A cysteine lies midway along a strand at this site, among hydrophobic side chains and flanking helices. The target is a MEDS domain-containing protein from Caenispirillum, possibly just one domain of it.

Target: MDAIGRIMAGVLANGGSTDYFACETELDLIHDHLVQRGIPRELLAEPHFQFRDARSTYAPGGRFDPAAMLSTLRRAYADMHGKVSGTVFFTGEMDWSLDPGLPGVDDLVSYERQVNAVVTDSPFSAICQYDARLFDGELLFQILKAHPLMLVRNQIVPNPYYEPPSEAEARACCDGHAHGHA

Starting minibinder: SDDLILFFFTGFDIAPEELLDAVDEAEDEEEALEIIREYAEENGYEEEVEFPEERPVIFFKKQ

In silico complex, binder last:
């Protein structure tokens, strides 16, 4: 909570919004942490702060569909962009993807790669949280390659193995445009 | 604990070494924070987050 709590507090203090997708973390824990960091209680409510169940957000109806989740993020950004003056920030605990019976979790790496393309058209900031004790190292390496940066032990490390989305991947997640770096 | 959680970032930038060197040369924390804020403003970033250890700084990309 310490690292993610710093980021959430910074976002809220600067007039942004935070949407937290939780698997195991309780709302009271997050609120207590933000109060300890000096965030006034009026910022712990909509539109500034939202707390959602990760499983039902990522896999509504019991299936993980990356395109549906990316659409959810785009809609949430569009709704929030007009309500706050600062950054729209999303962060999710990814433990929901460890359910062995959940259809669609094989597309998790593809999803993570496409989030990096979506921020071109919907410029939100996001952090995906992976418990290294629970996730397989091969999977974590594929997730790492989908992101330019990660935080480990309060150190931000650049990823020399980062693979930007292909044009096909960017087109699949972005409406009518290739990856926005051109 | 957070030591075992990996955080993967999308839509952020990290402070270059030259900025962190300037921050380390600051007289006090107030000057250090102003140096960071001036850098963020000059480069069009919206927010910054400073971590306590070794002063790592990330910036939210501008919208």
């Amino acid at each position: 909570m310490d690292a993610i709590g710093r980021i959430m507090a910074g976002v809220l203090a600067n007039g942004g919004s935070t949407d937290y997708f939780a698997c195991e973390t309780e709302l009271d824990l997050i609120h207590d942490h933000l109060v300890q960091r000096g965030i006034p209680r009026e910022l712990l409510a909509e539109p500034h702060f939202q707390f959602r169940d990760a499983r039902s957000t990522y896999a509504p109806g019991g299936r993980f569909d990356p395109a549906a989740m990316l659409s959810t993020l785009r809609r949430a950004y569009a709704d929030m962009h007009g309500k706050v003056s600062g950054t729209v920030f999303f962060t999710g605990e990814m433990d929901w993807s460890l359910d062995p019976g959940l259809p669609g979790v094989d597309d998790l790496v593809s999803y993570e790669r496409q989030v990096n393309a979506v921020v071109t058209d919907s410029p939100f900031s996001a952090i995906c949280q992976y418990d290294a004790r629970l996730f397989d190292g091969e999977l974590l390496f594929q997730i790492l390659k989908a992101h330019p940066l990660m935080l480990v032990r309060n150190q931000i490390v650049p990823n020399p193995y980062y693979e930007p989305p292909s044009e096909a991947e960017a087109r699949a997640c972005c409406d009518g445009h290739a990856h926005g770096h051109a | 604990s957070d030591d075992l959680i990996l955080f993967f970032f999308t839509g952020f930038d990290i402070a270059p070494e030259e900025l962190l060197d300037a921050v380390d040369e600051a007289e006090d924390e107030e000057e250090a924070l102003e140096i960071i804020r001036e850098y963020a403003e000059e480069n069009g970033y919206e927010e910054e987050v400073e971590f306590p250890e070794e002063r790592p700084v990330i910036f939210f990309k501008k919208q």

Every structure and binding effect here is predicted, and none is measured. The binder's first strand begins paired with the target's Ala126–Ala132 on one side and Leu149–Leu151 on the other. All replacements are in the binder.

## Design 1

With Phe12→Val and Glu47→Ser, much of the predicted affinity is lost. Phe12, in the second strand, lies against the target's Phe89, Ser125 and Ile127, while Glu47, in the third, hydrogen-bonds to its Thr87. Shortening both may remove too much, but the variant cannot be placed reliably, and we keep neither.

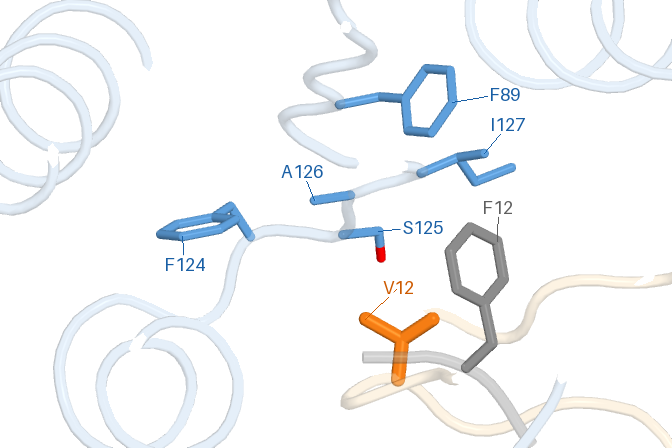
Phe12→Val laid onto the earlier pose near Phe89, Ser125 and Ile127, with the old side chain gray, the new orange and target residues blue. In every panel, a dashed line is a polar contact in that particular model; the discussion ignores those that don't recur across predictions.

## Design 2

Judged against the starting design, Pro56→Gln has a firmer predicted hold. Proline, in the fourth strand, rests on the target's Ile156. Glutamine keeps that contact and hydrogen-bonds to the isoleucine's backbone, probably benefiting from donor groups that proline lacks. Gln56 stays.

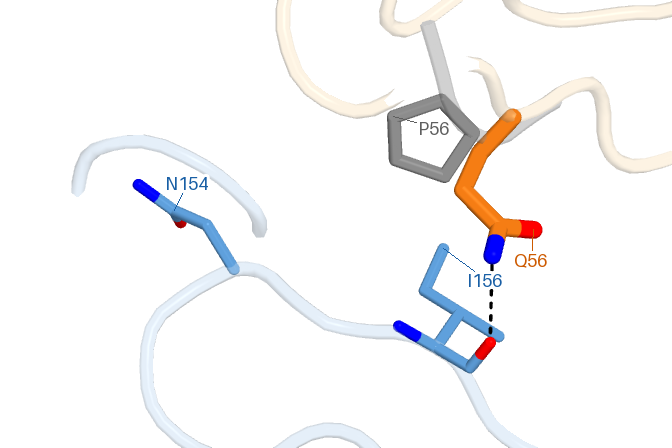
Pro56→Gln beside the target's Asn154 and Ile156.

## Design 3

If I had to sum up the prediction for Phe51→Glu with Phe60→Tyr in a word, it would be worse. Phe51 covers the target's Ala3, Arg6, Ile7 and Ile156; glutamate keeps only Arg6, adding a salt bridge to Arg37. In the fourth strand, Tyr60 trades the target's Ile7 and Ser125 for Gly10 and Asn14. Lost hydrophobic cover may outweigh the charge pair, and both replacements are dropped.

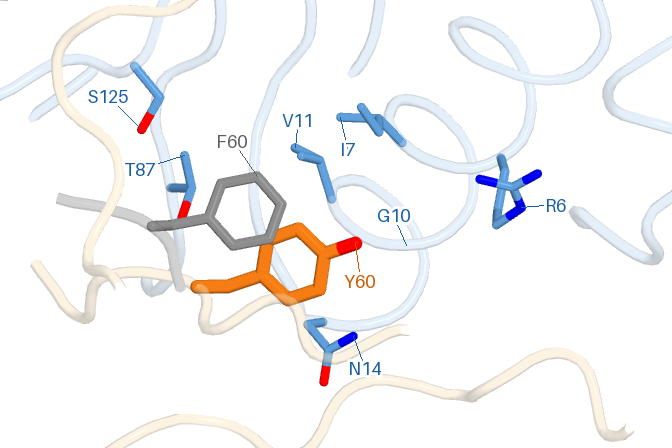
Phe60→Tyr among the target's Ile7, Gly10, Val11, Asn14 and Thr87.

## Design 4

Asp2→Asn with Glu47→Asn is predicted to perform far worse than the best design so far. Position 2, in the opening loop, has no lasting contact either way. Asn47 loses glutamate's hydrogen bonds to the target's Thr87 and finds no stable partner. The binder also sits differently, so I cannot blame one residue.

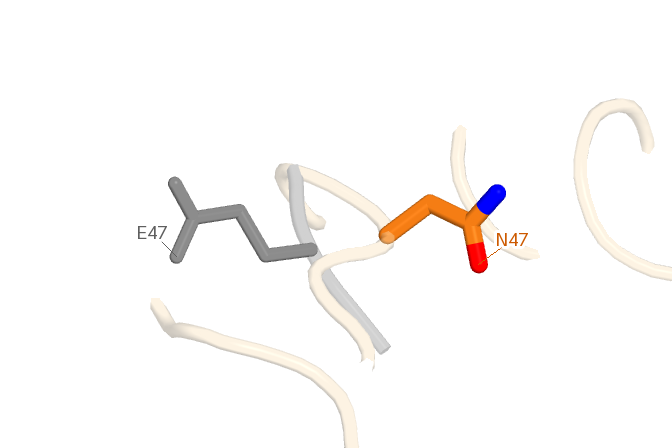
Glu47→Asn, with the old binder laid onto the new pose and no target residue close enough to draw.

## Design 5

Phe9→Ile with Glu50→Ser loses on predicted affinity to the best design so far. In the first strand, Phe9 reaches the target's Ile7, Ile127, Leu149–Leu151 and Ile156. Isoleucine retains only Leu149 and Ile156 and loses the backbone bond to Leu149. Glu50 merely grazes the target's Arg6 and serine has no lasting contact, so I suspect the missing ring.

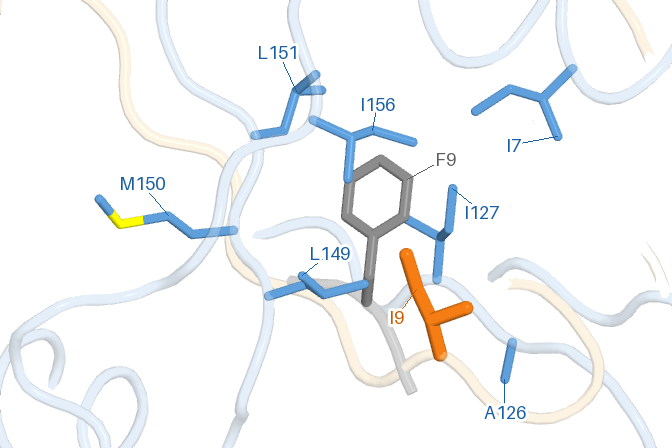
Phe9→Ile amid the target's Ile7, Ile127, Leu149 and Ile156.

## Design 6

For Phe8→Leu with Gly11→Ile, binding is expected to fall sharply. Phe8 fills a pocket lined by the target's Tyr130, Ile143, Leu144, His147 and Met150, and the backbone of Gly11, in a loop, bonds to the target's Ser125. Leucine might underfill the pocket or isoleucine crowd the turn, but no dependable pose emerges to tell us.

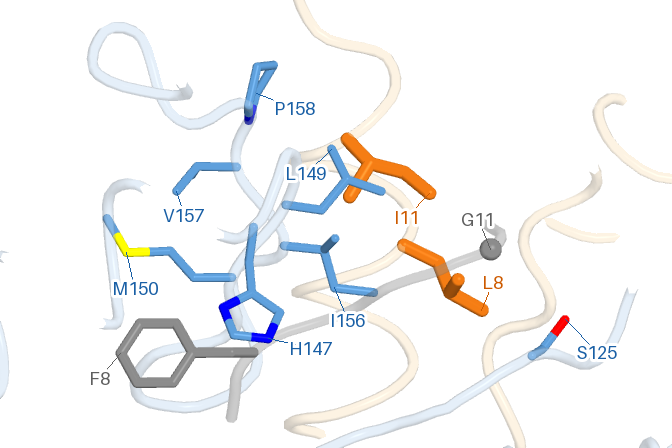
Phe8→Leu and Gly11→Ile laid onto the earlier pose near the target's Ser125, His147 and Met150.

## Design 7

As a result of Phe9→Tyr, predicted affinity is lost. The ring leaves the patch around the target's Ile127 and Leu149 to lie by Val115, Asn116 and Cys128, hydrogen-bonding to Glu112 and His147. Its backbone partner switches from Leu149 to Ala126. The new polar bonds apparently do not repay the move, and Phe9 stays.

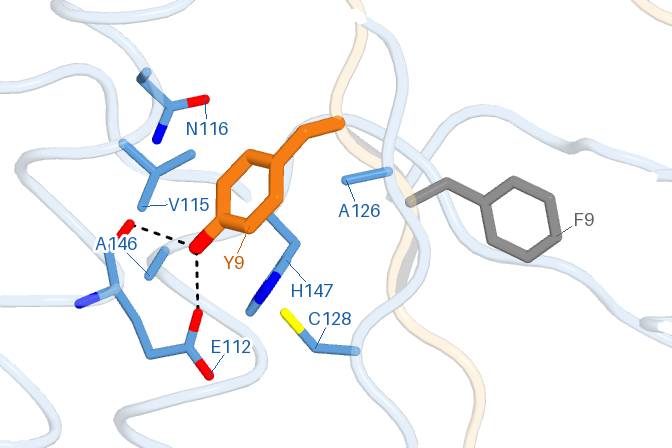
Phe9→Tyr near the target's Glu112, Asn116, Cys128 and His147.

## Design 8

Judged against the best design so far, Phe7→Leu with Glu47→Leu has a firmer modelled grip. Leu7 preserves the ring's contacts with the target's Ile4, Ile127, Gln129 and Leu151. Leu47 gives up the bonds to the target's Thr87 and settles on its helix at Gly10, Val11 and Asn14. That greasy contact may help, though the two replacements are not separated. Both carry forward.

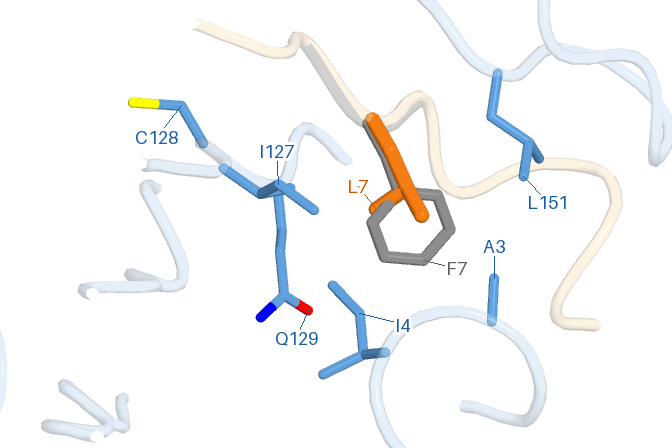
Phe7→Leu beside the target's Ile4, Ile127, Gln129 and Leu151.

## Design 9

For Thr10→Pro with Gln63→Asn, the prediction in a word is worse. Thr10, just past the first strand, touches the target's Val115, Asn116 and Val119 and pairs with its Ala126 backbone. Proline, which has no amide hydrogen, loses that pairing and keeps only Val119. At the binder's tail, Asn63 loses glutamine's hydrogen bond to the target's Tyr77. Either loss could matter.

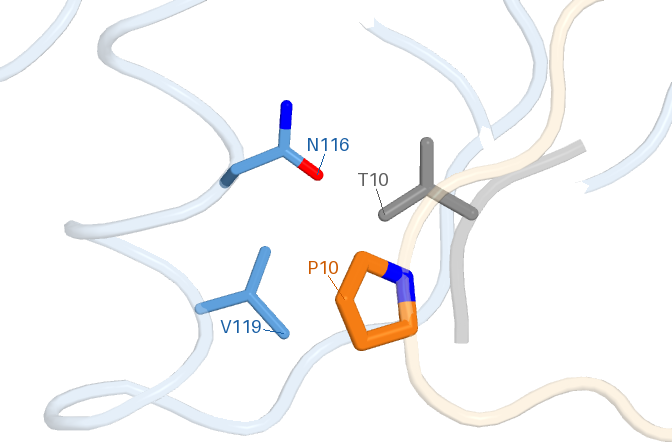
Thr10→Pro near the target's Asn116 and Val119, with the old binder laid onto the new pose.

## Design 10

Leu7→Ile is expected to perform far worse than the best design so far. Isoleucine keeps the target's Ile4, Ile127 and Leu151, losing Gln129, while the binder's Glu46 gains bonds to the target's Thr87. These contacts do not explain so large a drop.

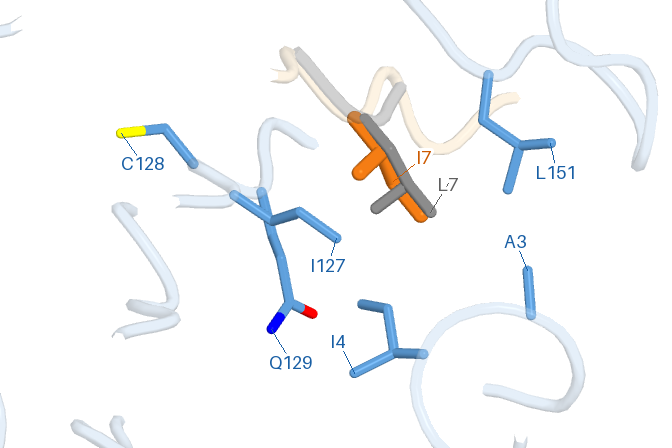
Leu7→Ile among the target's Ile4, Ile127, Gln129 and Leu151.

## Design 11

Leu7→Val with Glu46→Gln wins on predicted affinity over the best design so far. The first strand slips by one residue. Val7 now pairs with the target's Cys128 and touches Tyr130 and His147, where Phe8 used to sit. The binder's Leu6 and Phe8 inherit the old places of positions 7 and 9, and its Asp3 gains a salt bridge to the target's Arg133. In the third strand, Gln46 hydrogen-bonds to the target's Thr87, whereas glutamate only brushed Asn14. The new register may be the benefit, but neither replacement is tested alone. We keep both.

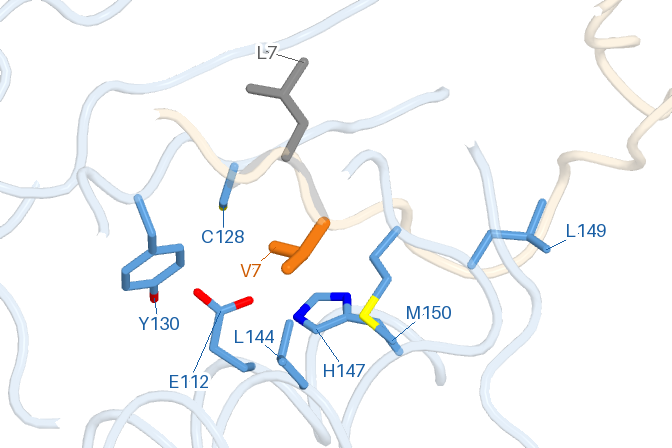
Leu7→Val near the target's Cys128, Tyr130 and His147.

## Design 12

For Glu50→Asp, binding is expected to fall. Glutamate, in the third strand, hardly meets the target's Arg6, whereas the aspartate's backbone hydrogen-bonds to it. The contacts leave the decline unexplained, and Glu50 stays.

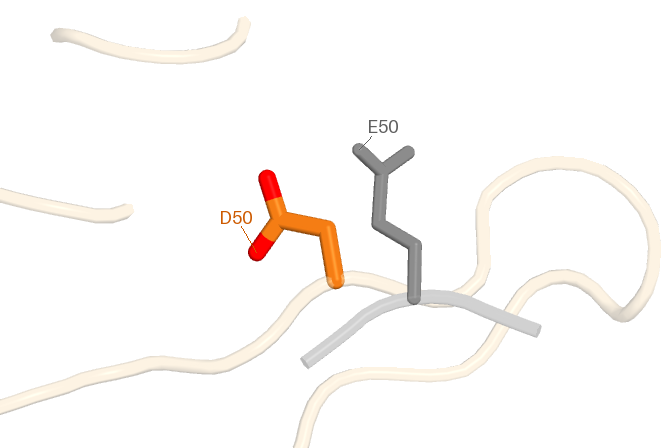
Glu50→Asp, with no target residue near enough to draw.

## Design 13

Thr10→Asn costs a great deal of predicted affinity. In the shifted register, Thr10 touches the target's Asn116 and Pro148, and its backbone bonds to Asn116. Asparagine touches only Val119, and the binder's Asp3 loses its salt bridge to the target's Arg133. Threonine's compact, branched shape may help seat the whole strand.

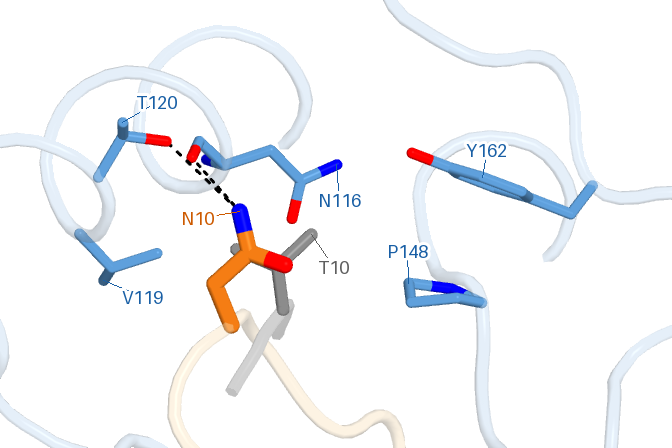
Thr10→Asn beside the target's Asn116, Val119 and Pro148.

## Design 14

Judged against the best design so far, Phe9→Val has a much looser predicted hold. Phe9 now spans the target's Glu112, Val115, Asn116, Ala126, Cys128 and His147. Valine preserves the backbone pairing but reaches only Val115 and Ala126, probably leaving this pocket underfilled.

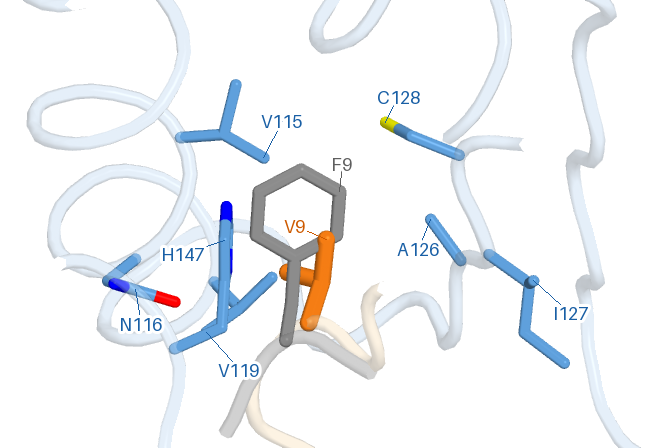
Phe9→Val near the target's Val115, Ala126, Cys128 and His147.

## Design 15

Val7→Leu with Phe9→Tyr comes out far worse in the prediction. The strand returns to its earlier register. Leu7 leaves the target's Cys128 for Ile4 and Leu151, and Tyr9 leaves its Glu112 pocket for the patch around Ile127 and Leu149. Undoing the shift may be costly, as may placing a hydroxyl among hydrophobic residues.

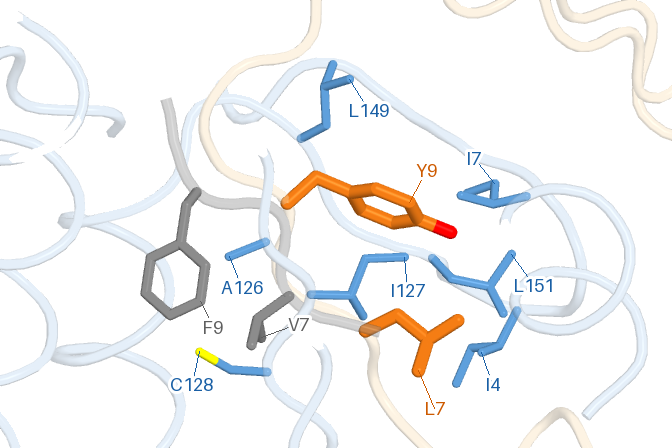
Val7→Leu and Phe9→Tyr near the target's Ile4, Ile127 and Leu149, with the old binder laid onto the new pose.

## What the target wants

Design 11 is the best overall, carrying Val7, Gln46, Leu47 and Gln56. It has a confidently modelled interface and is predicted to bind far better than the start.

Final sequence: SDDLILVFFTGFDIAPEELLDAVDEAEDEEEALEIIREYAEENGYQLEVEFPEERQVIFFKKQ

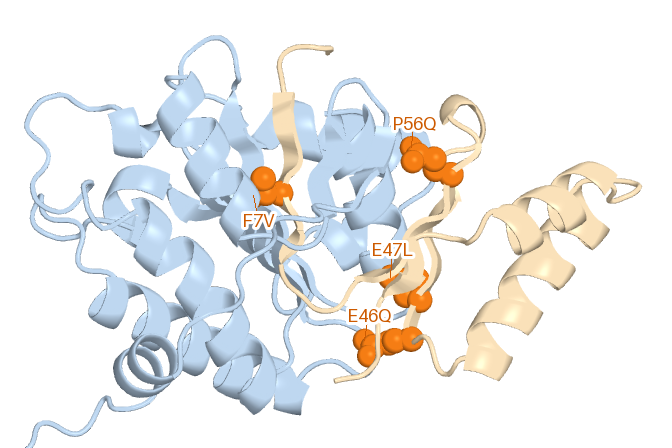
The final complex, target pale blue and binder pale orange, with side chains that differ from the start as orange spheres.

The predictions favor a binder strand paired along both edges and hydrophobic on both faces. Leu6 and Phe8 cover the target's Ile127 and Leu151, while a small Val7 and an aromatic Phe9 flank its Cys128 and His147. The binder's Asp3 secures one end at the target's Arg133, and Thr10 the other at Asn116.

Around that strand, they favor hydrophobic side chains at binder positions 12, 47, 51 and 60, and glutamines at 46 and 56 to hydrogen-bond with the target's Thr87 and Ile156 backbone, though only Gln56 is tested alone. Avoid shrinking or hydroxylating Phe9, replacing Thr10 with proline or asparagine, putting isoleucine at 7, or shortening Glu50. After any replacement in the first strand, check the register, because a slip of one residue changes which pocket each side chain meets.